# Swapping side chains on a minibinder for an Ekhidna response regulator

The target is a response regulator receiver domain-containing protein from Ekhidna.

Target sequence: MGNPNKILLVDDDPIFLTLAELAIKKENETIEIYKAMNGEEAISFLKSQSVDVIFLDLNMPVMNGWEFLEALPEVENKGDHIYILTSSIDPSDQRKADENPLVTSMLEKPLDKAKITATLSS

Starting binder: MTLEERELIEKIEDRKEMLRNLIFMKDEARKNLGSKKDIHYFKTLKITIKEYKNMIRELKRRLREARQ

Structure prediction before any mutation:
């Protein structure tokens, strides 16, 4: 797989989604960014559309990030990498992420140039 | 403590943590304002910080009302 060109942002905070999109596009304008406000929207999107990278918030209404990860194996288009984004990394969440084979790693919000470079353009 | 109170407290803490990170990012972005994209990003960070401060104020108001 070449460099990622399609990203799904899953987060219930529309202000975060706007900033994350701007930060990613600042580093690579050609990346297509899709947005979901909860796990259910993300699952529904993935049933018909593939992405290369998913940035996943844990604390969302309707279907939280962990519930999304439990539902994801039913979907063929899981993406190549899933990164959990959280406002602070807590040891129990880190352990759960380490134990989940679908999760590439956890990152602390917000998404900045260093994190984008490490996840997308290396 | 009610479920509503706990949810509001968690949201406030999440937003405060994000605000701290945003302020750090704004200060770093200020050091390198070479391109139109860099300037736009810096300005967006300042606006976002103001929006997060407003959100935290509103969440704290809702928490006070939930506690009555």

Every structure and outcome here is a model's prediction, untested by experiment.

## Step 1: leucine 45 to threonine

Swapping the binder's leucine 45 to threonine makes it less likely to bind, by the model. Leu45, on the second helix, rests against the target's Leu19, and with threonine there the model cannot place the binder confidently. The shorter, more polar side chain may cover that leucine less well. The starting design remains the running best.

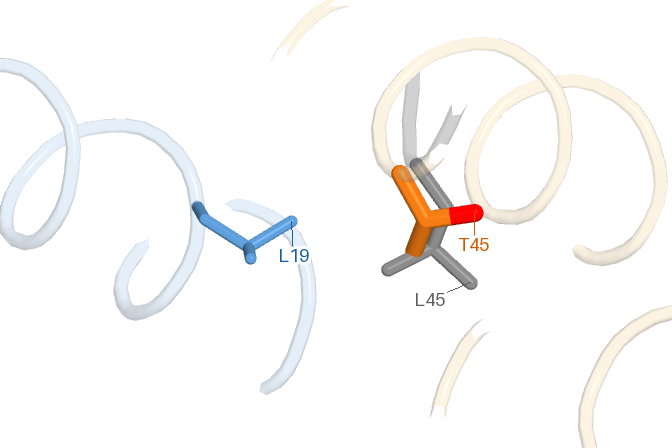
Leucine 45 to threonine beside Leu19, with the old side chain in gray, the new one in orange and target residues in blue. Here and below, any dashes link polar atoms that lie close in one sampled model; some don't hold up in repeat predictions, and the text doesn't count them.

## Step 2: lysine 37 to leucine

With lysine 37 to leucine, predicted binding becomes more likely, giving a new running best. Lys37, on the second helix, forms a salt bridge with the target's Glu29. Leucine gives that up but lies against the target's Lys25, Lys26 and Glu29. Lysines have long hydrocarbon stems, which probably suit a neutral neighbor better than another positive charge. The gain comes despite lost hydrogen bonds from the binder's Asp14 and Tyr52.

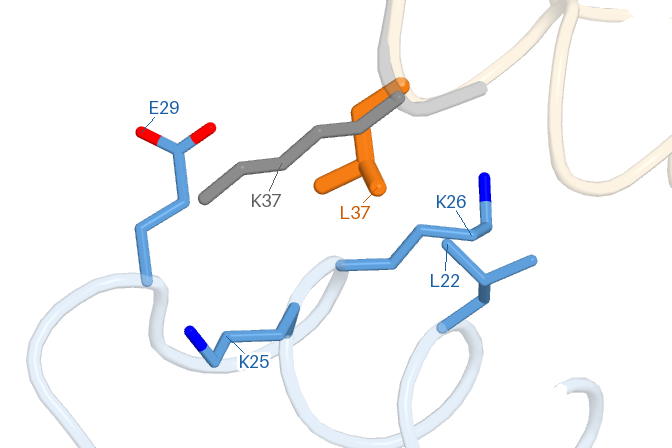
Lysine 37 to leucine near the target's Lys25, Lys26 and Glu29, with the old binder laid onto the new pose.

## Step 3: tyrosine 41 to methionine

Changing tyrosine 41 to methionine leaves the design far less likely to bind, by the model. Tyr41 spans the target's Leu19, Leu22, Ala23 and Lys26, and no reliable pose emerges without it. Methionine is hydrophobic too, so the ring's broad, rigid shape seems to matter. Tyrosine stays.

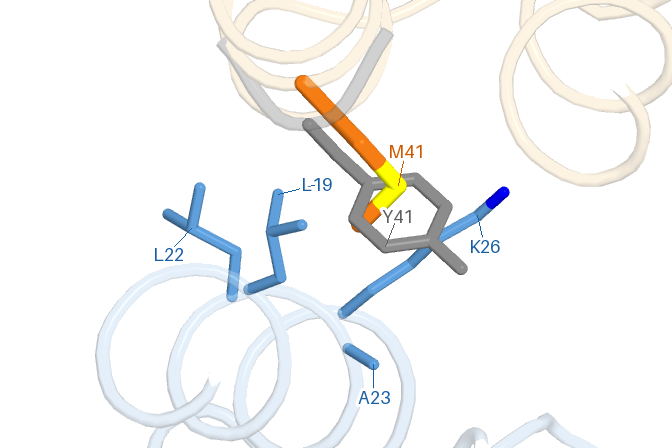
Tyrosine 41 to methionine beside the target's Leu19, Leu22, Ala23 and Lys26.

## Step 4: leucine 37 to alanine

The model rates leucine 37 to alanine less likely to bind. Alanine still touches the target's Lys26 but cannot reach Lys25 or Glu29, and the return of the two lost hydrogen bonds does not compensate. Leucine apparently contributes reach as well as neutrality, and it stays.

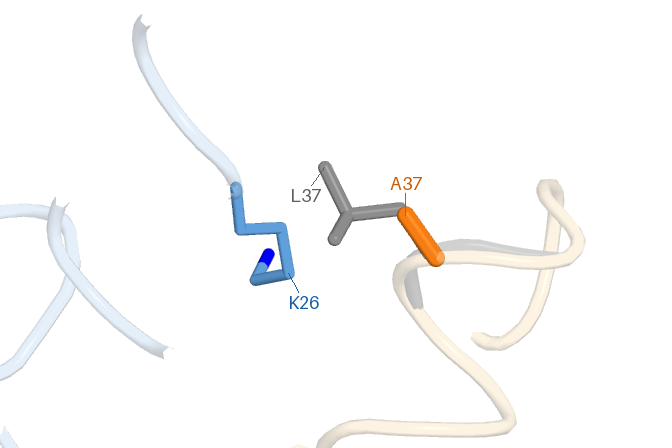
Leucine 37 to alanine by the target's Lys26, with the old binder laid onto the new pose.

## Step 5: histidine 40 to isoleucine

After histidine 40 to isoleucine, the design is about as likely to bind, by the model. Both side chains lean on the target's Leu22, while the binder's Leu37 loses touch with the target's Glu29. Extra hydrophobicity here brings no clear benefit, and the swap is dropped.

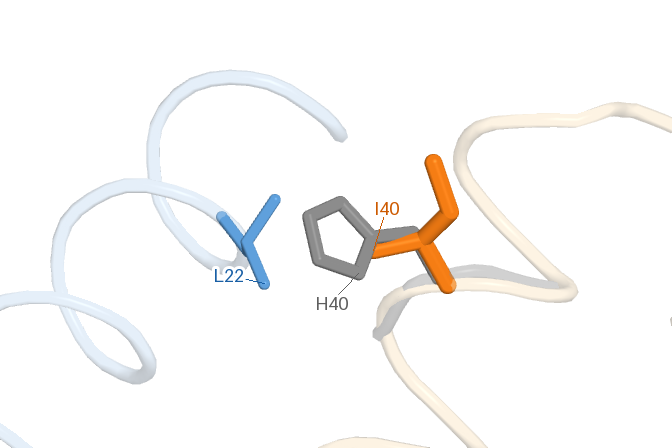
Histidine 40 to isoleucine next to the target's Leu22.

## Step 6: glutamate 17 to histidine, methionine 25 to leucine, arginine 62 to glutamine

Together, glutamate 17 to histidine, methionine 25 to leucine and arginine 62 to glutamine make the design more likely to bind, by the model. On the first helix, Glu17 has no steady partner, whereas His17 hydrogen bonds to the target's Glu108, plausibly a better match for that acid. Leu25 keeps methionine's contacts with the target's Pro110 and Asp112, and position 62 makes no lasting contact either way. The credit cannot be divided, and all three join the running best.

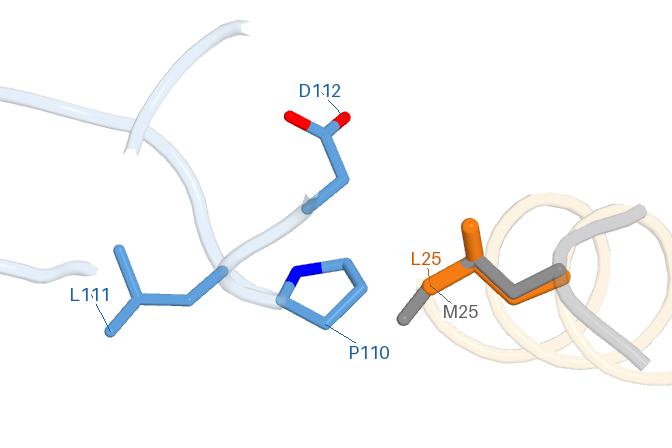
Methionine 25 to leucine beside the target's Pro110, Leu111 and Asp112.

## Step 7: histidine 40 to glutamate, threonine 44 to alanine, leucine 45 to threonine

Predicted binding grows more likely with histidine 40 to glutamate, threonine 44 to alanine and leucine 45 to threonine, and all are kept. Glu40 and Ala44 preserve contacts with the target's Leu22 and Leu19 respectively. Thr45 only grazes Leu19, while the binder's Thr48 gains a contact with the target's Ile15. Smaller side chains may let the helix settle differently. Thr45 hurt in step 1, so its effect seems to depend on its surroundings.

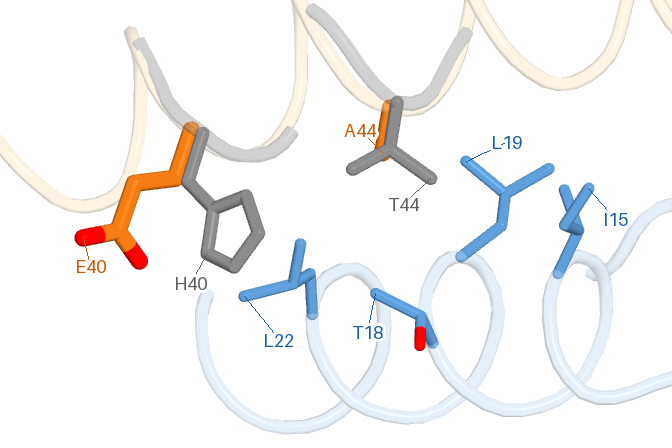
Threonine 44 to alanine and histidine 40 to glutamate, facing the target's Ile15, Thr18, Leu19 and Leu22.

## Step 8: asparagine 32 to aspartate

Asparagine 32 to aspartate leaves the predicted chance of binding essentially unchanged. Either loop residue just brushes the target's Lys26, perhaps too lightly for the added negative charge to help. The running best stands.

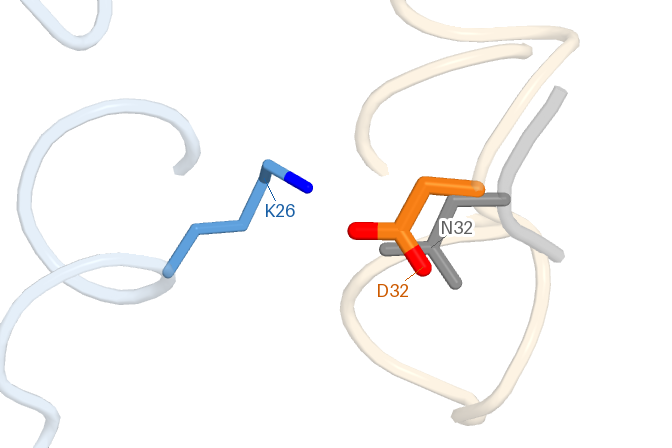
Asparagine 32 to aspartate near the target's Lys26.

## Step 9: leucine 25 to lysine, aspartate 38 to leucine, alanine 44 to phenylalanine

Combining leucine 25 to lysine, aspartate 38 to leucine and alanine 44 to phenylalanine makes the design far less likely to bind, by the model, and all are discarded. No confident placement is found. The swaps put a charge where leucine meets the target's Pro110, remove a salt bridge to its Lys26, and add bulk beside its Leu19. Any of these could be responsible.

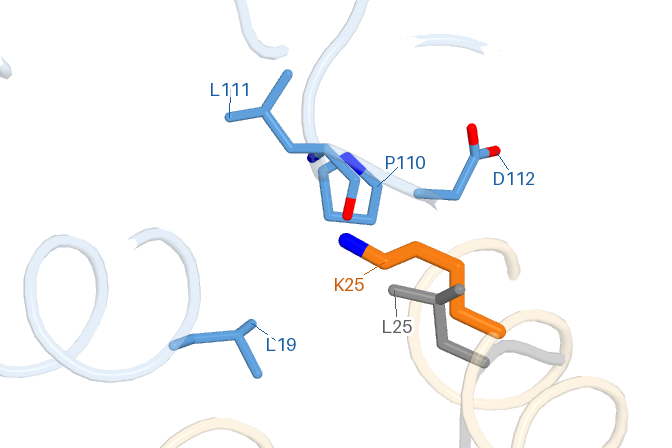
Leucine 25 to lysine near the target's Pro110 and Asp112, with the variant laid onto the earlier design's pose.

## Step 10: asparagine 32 to threonine, threonine 48 to phenylalanine, glutamate 51 to histidine

By the model, binding is much less likely after asparagine 32 to threonine, threonine 48 to phenylalanine and glutamate 51 to histidine. Thr32 loses a faint contact with the target's Lys26. Phe48 adds the target's Thr18 to its Ile15 and Leu19 contacts, and His51 keeps Ile15 while removing a negative charge near the target's Asp13. Yet the binder's Ala44 and Leu22 lose the target's Leu19 and Pro110 respectively, so the ring may be propping the surfaces apart. None is kept.

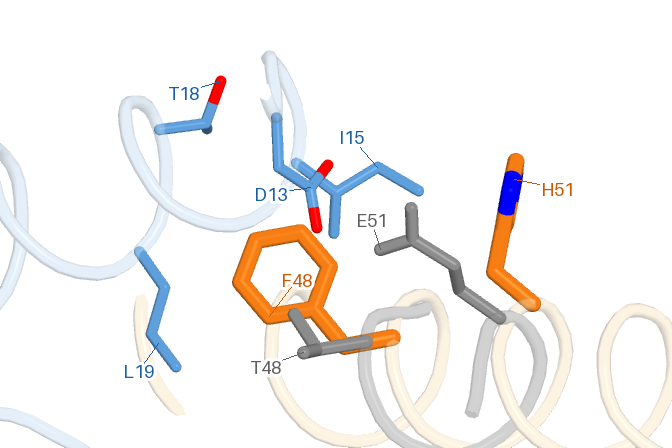
Threonine 48 to phenylalanine and glutamate 51 to histidine by the target's Asp13, Ile15, Thr18 and Leu19.

## Step 11: asparagine 21 to valine, tyrosine 41 to glutamate, alanine 44 to tyrosine

A design with asparagine 21 to valine, tyrosine 41 to glutamate and alanine 44 to tyrosine is far less likely to bind, by the model, and is set aside. Its pose is too uncertain to read. Asn21 had touched the target's Pro110, and Ala44 its Leu19. Given step 3, trading Tyr41 for an acid on a largely hydrophobic patch is a strong suspect, though the other swaps may contribute.

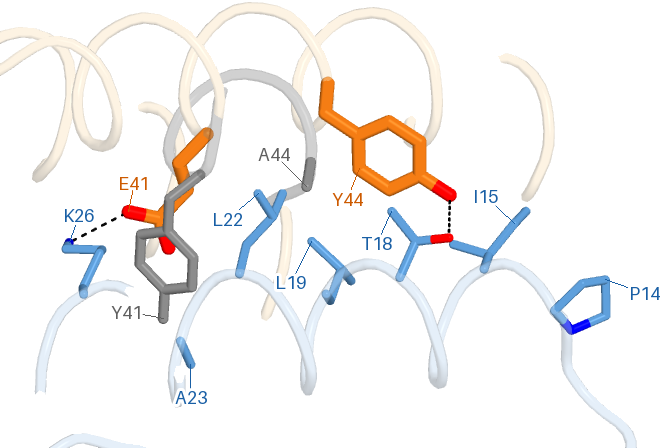
Tyrosine 41 to glutamate and alanine 44 to tyrosine opposite the target's Ile15, Leu19, Leu22 and Lys26.

## Step 12: asparagine 21 to alanine, threonine 48 to glycine, methionine 55 to leucine

The model finds binding more likely with asparagine 21 to alanine, threonine 48 to glycine and methionine 55 to leucine, and this becomes the running best. Ala21 still meets the target's Pro110. Gly48 gives up the target's Leu19 and only skims Ile15, while Leu55 loses a faint contact with its Asp13. Meanwhile the binder's His17 nestles against the target's Ser87 and Glu108, trading its Glu108 hydrogen bond for one to Ser87's backbone. Less bulk may allow a better overall fit.

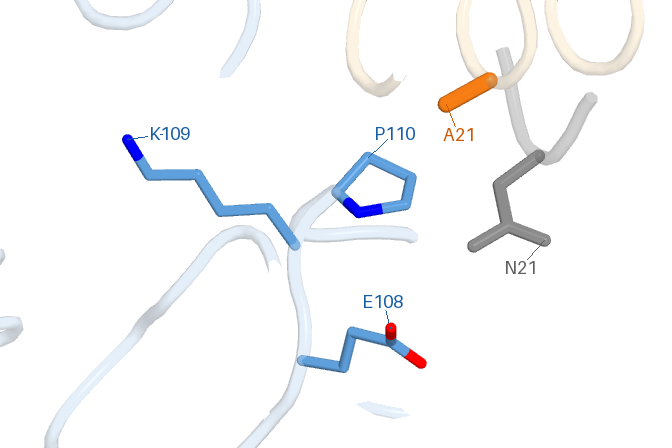
Asparagine 21 to alanine beside the target's Glu108, Lys109 and Pro110.

## Step 13: aspartate 14 to leucine, leucine 25 to phenylalanine, tyrosine 41 to arginine

Aspartate 14 to leucine, leucine 25 to phenylalanine and tyrosine 41 to arginine make predicted binding far less likely, and are dropped. Leu14 touches the target's Ser87 but cannot keep aspartate's hydrogen bond, and Phe25 loses the target's Pro110. Arg41 gives up the target's Leu19 and Ala23 and brings a positive charge close to its Lys26. Each loss could contribute.

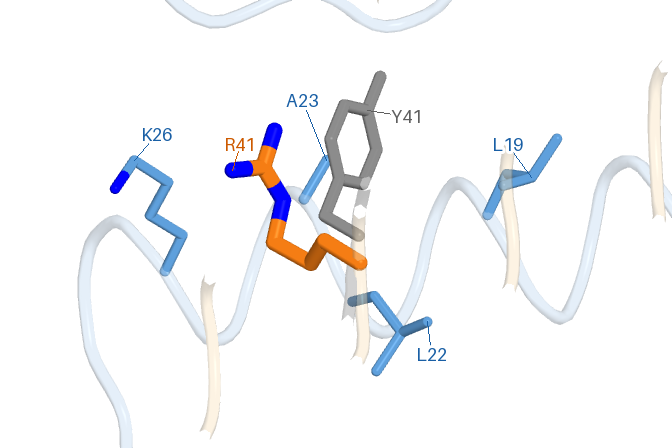
Tyrosine 41 to arginine by the target's Leu19, Leu22, Ala23 and Lys26.

## Step 14: histidine 17 to glutamate, leucine 25 to methionine, leucine 55 to methionine

With histidine 17 to glutamate, leucine 25 to methionine and leucine 55 to methionine, the design is much less likely to bind, by the model. His17 hydrogen bonds to the target's backbone at Ser87 and Lys109, whereas glutamate only grazes Ser87 and Ser88. Met25 keeps the target's Pro110 and adds Leu19, and Met55 brushes its Ile15. Losing histidine is the likeliest cause, though it is not isolated. The running best holds.

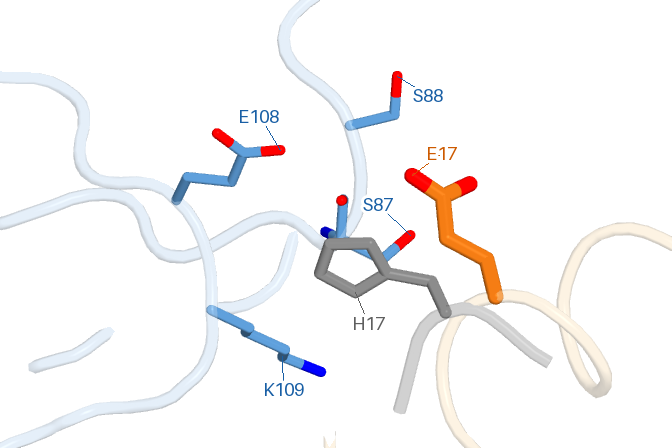
Histidine 17 to glutamate near the target's Ser87, Ser88, Glu108 and Lys109.

## Step 15: histidine 17 to lysine, tyrosine 52 to isoleucine

Pairing histidine 17 to lysine with tyrosine 52 to isoleucine lowers the modelled chance of binding, so neither is kept. Lys17 finds no steady partner despite the target's nearby Glu108, suggesting that positive charge cannot substitute for histidine's ring. Ile52 still meets the target's Ile15 but lacks the hydroxyl that hydrogen bonded to its Asp13.

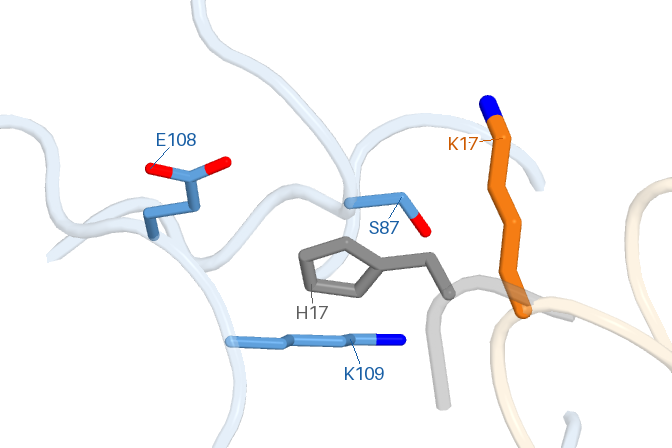
Histidine 17 to lysine near the target's Ser87, Glu108 and Lys109.

## Step 16: glutamate 10 to glutamine, leucine 22 to valine

Glutamate 10 to glutamine and leucine 22 to valine yield a design more likely to bind, by the model, and a new running best. Gln10 lightly touches the target's Asn59, where glutamate had no steady contact, and Val22 keeps the target's Leu19. The binder's Arg15 also gains packing against the target's Asp13. These small shifts do not clearly explain the improvement.

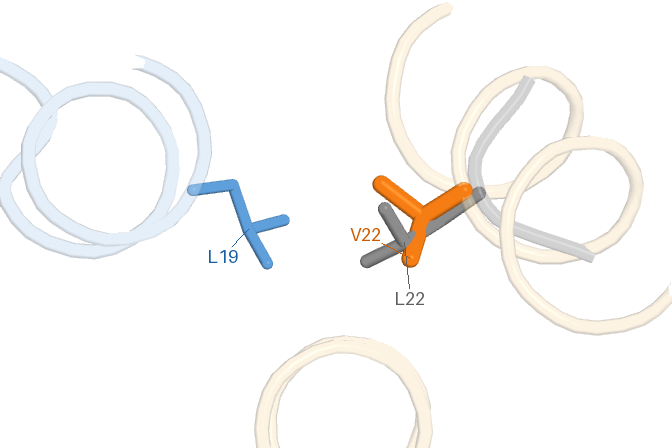
Leucine 22 to valine against the target's Leu19.

## Step 17: glutamate 40 to valine, threonine 45 to tryptophan, glycine 48 to valine

The model judges glutamate 40 to valine, threonine 45 to tryptophan and glycine 48 to valine far less likely to bind, and they are discarded. Trp45 and Val48 both press on the target's Leu19, but the binder's Val22 loses it. Val40 loses the target's Leu22, and the binder's Leu37 loses the target's Lys25 and Lys26. The added bulk may lever the second helix away.

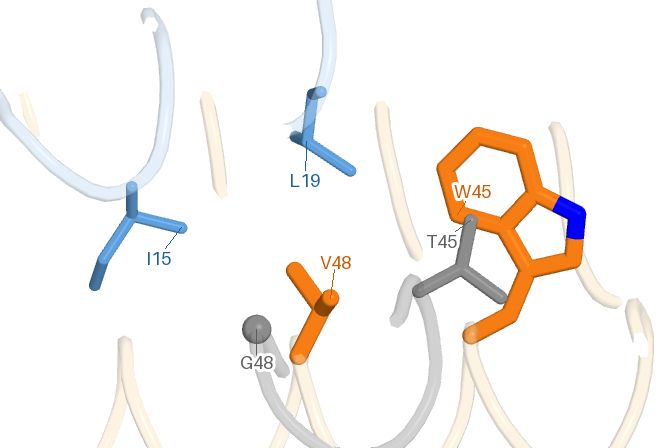
Glycine 48 to valine and threonine 45 to tryptophan by the target's Ile15 and Leu19.

## Step 18: histidine 17 to glutamate, glutamate 40 to serine, asparagine 54 to aspartate

Binding is less likely, by the model, after histidine 17 to glutamate, glutamate 40 to serine and asparagine 54 to aspartate. Glu17 again forfeits histidine's hydrogen bonds to the target's backbone, Ser40 hardly reaches the target's Leu22, and position 54 has no steady contact before or after. The first two losses plausibly explain the drop, and nothing is carried forward.

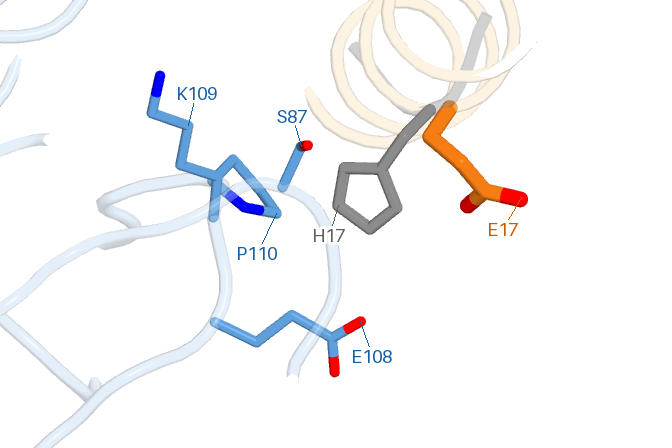
Histidine 17 to glutamate beside the target's Ser87, Glu108, Lys109 and Pro110.

## What this target wants

The best design overall comes from step 16. It has a confidently predicted interface and is far more likely to bind than the start, by the model.

Final binder: MTLEERELIQKIEDRKHMLRAVIFLKDEARKNLGSKLDIEYFKATKIGIKEYKNLIRELKRQLREARQ

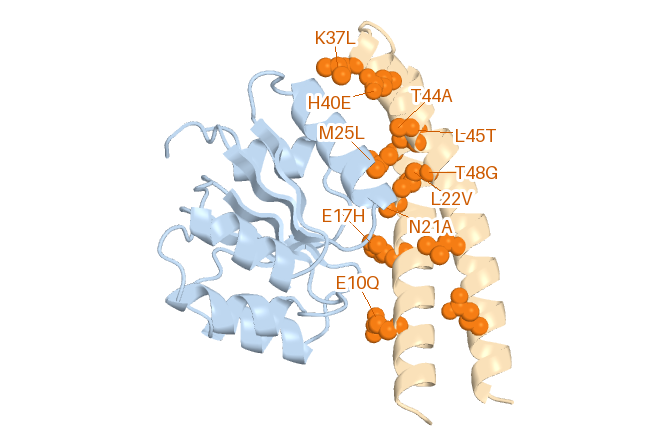
The final complex, with the target in pale blue, the binder in pale orange and side chains that differ from the start as orange spheres.

On the binder's second helix, the predictions favor Tyr41 across the target's Leu19, Leu22, Ala23 and Lys26, and Leu37 along its Lys25, Lys26 and Glu29. Both are supported by single swaps. Grouped swaps suggest keeping Asp38 for its salt bridge to the target's Lys26, and Tyr52 for its hydrogen bond to Asp13 and packing on Ile15. Position 40 accepts varied chemistry, apparently provided it reaches the target's Leu22.

On the first helix, the predictions favor His17 against the target's Ser87, Glu108 and Lys109, with modest nonpolar residues nearby: Ala21 and Leu25 on the target's Pro110, and Val22 on its Leu19. The binder's Asp14 and Arg15 complete a polar edge, engaging the target's Asn59 and its Asp12 and Asp13 respectively.

The predictions argue against replacing Tyr41 and, less directly, against glutamate or lysine at 17 and large rings at 44, 45 or 48. The best design keeps those last three positions small, which seems to leave room for the whole binder to settle onto the target.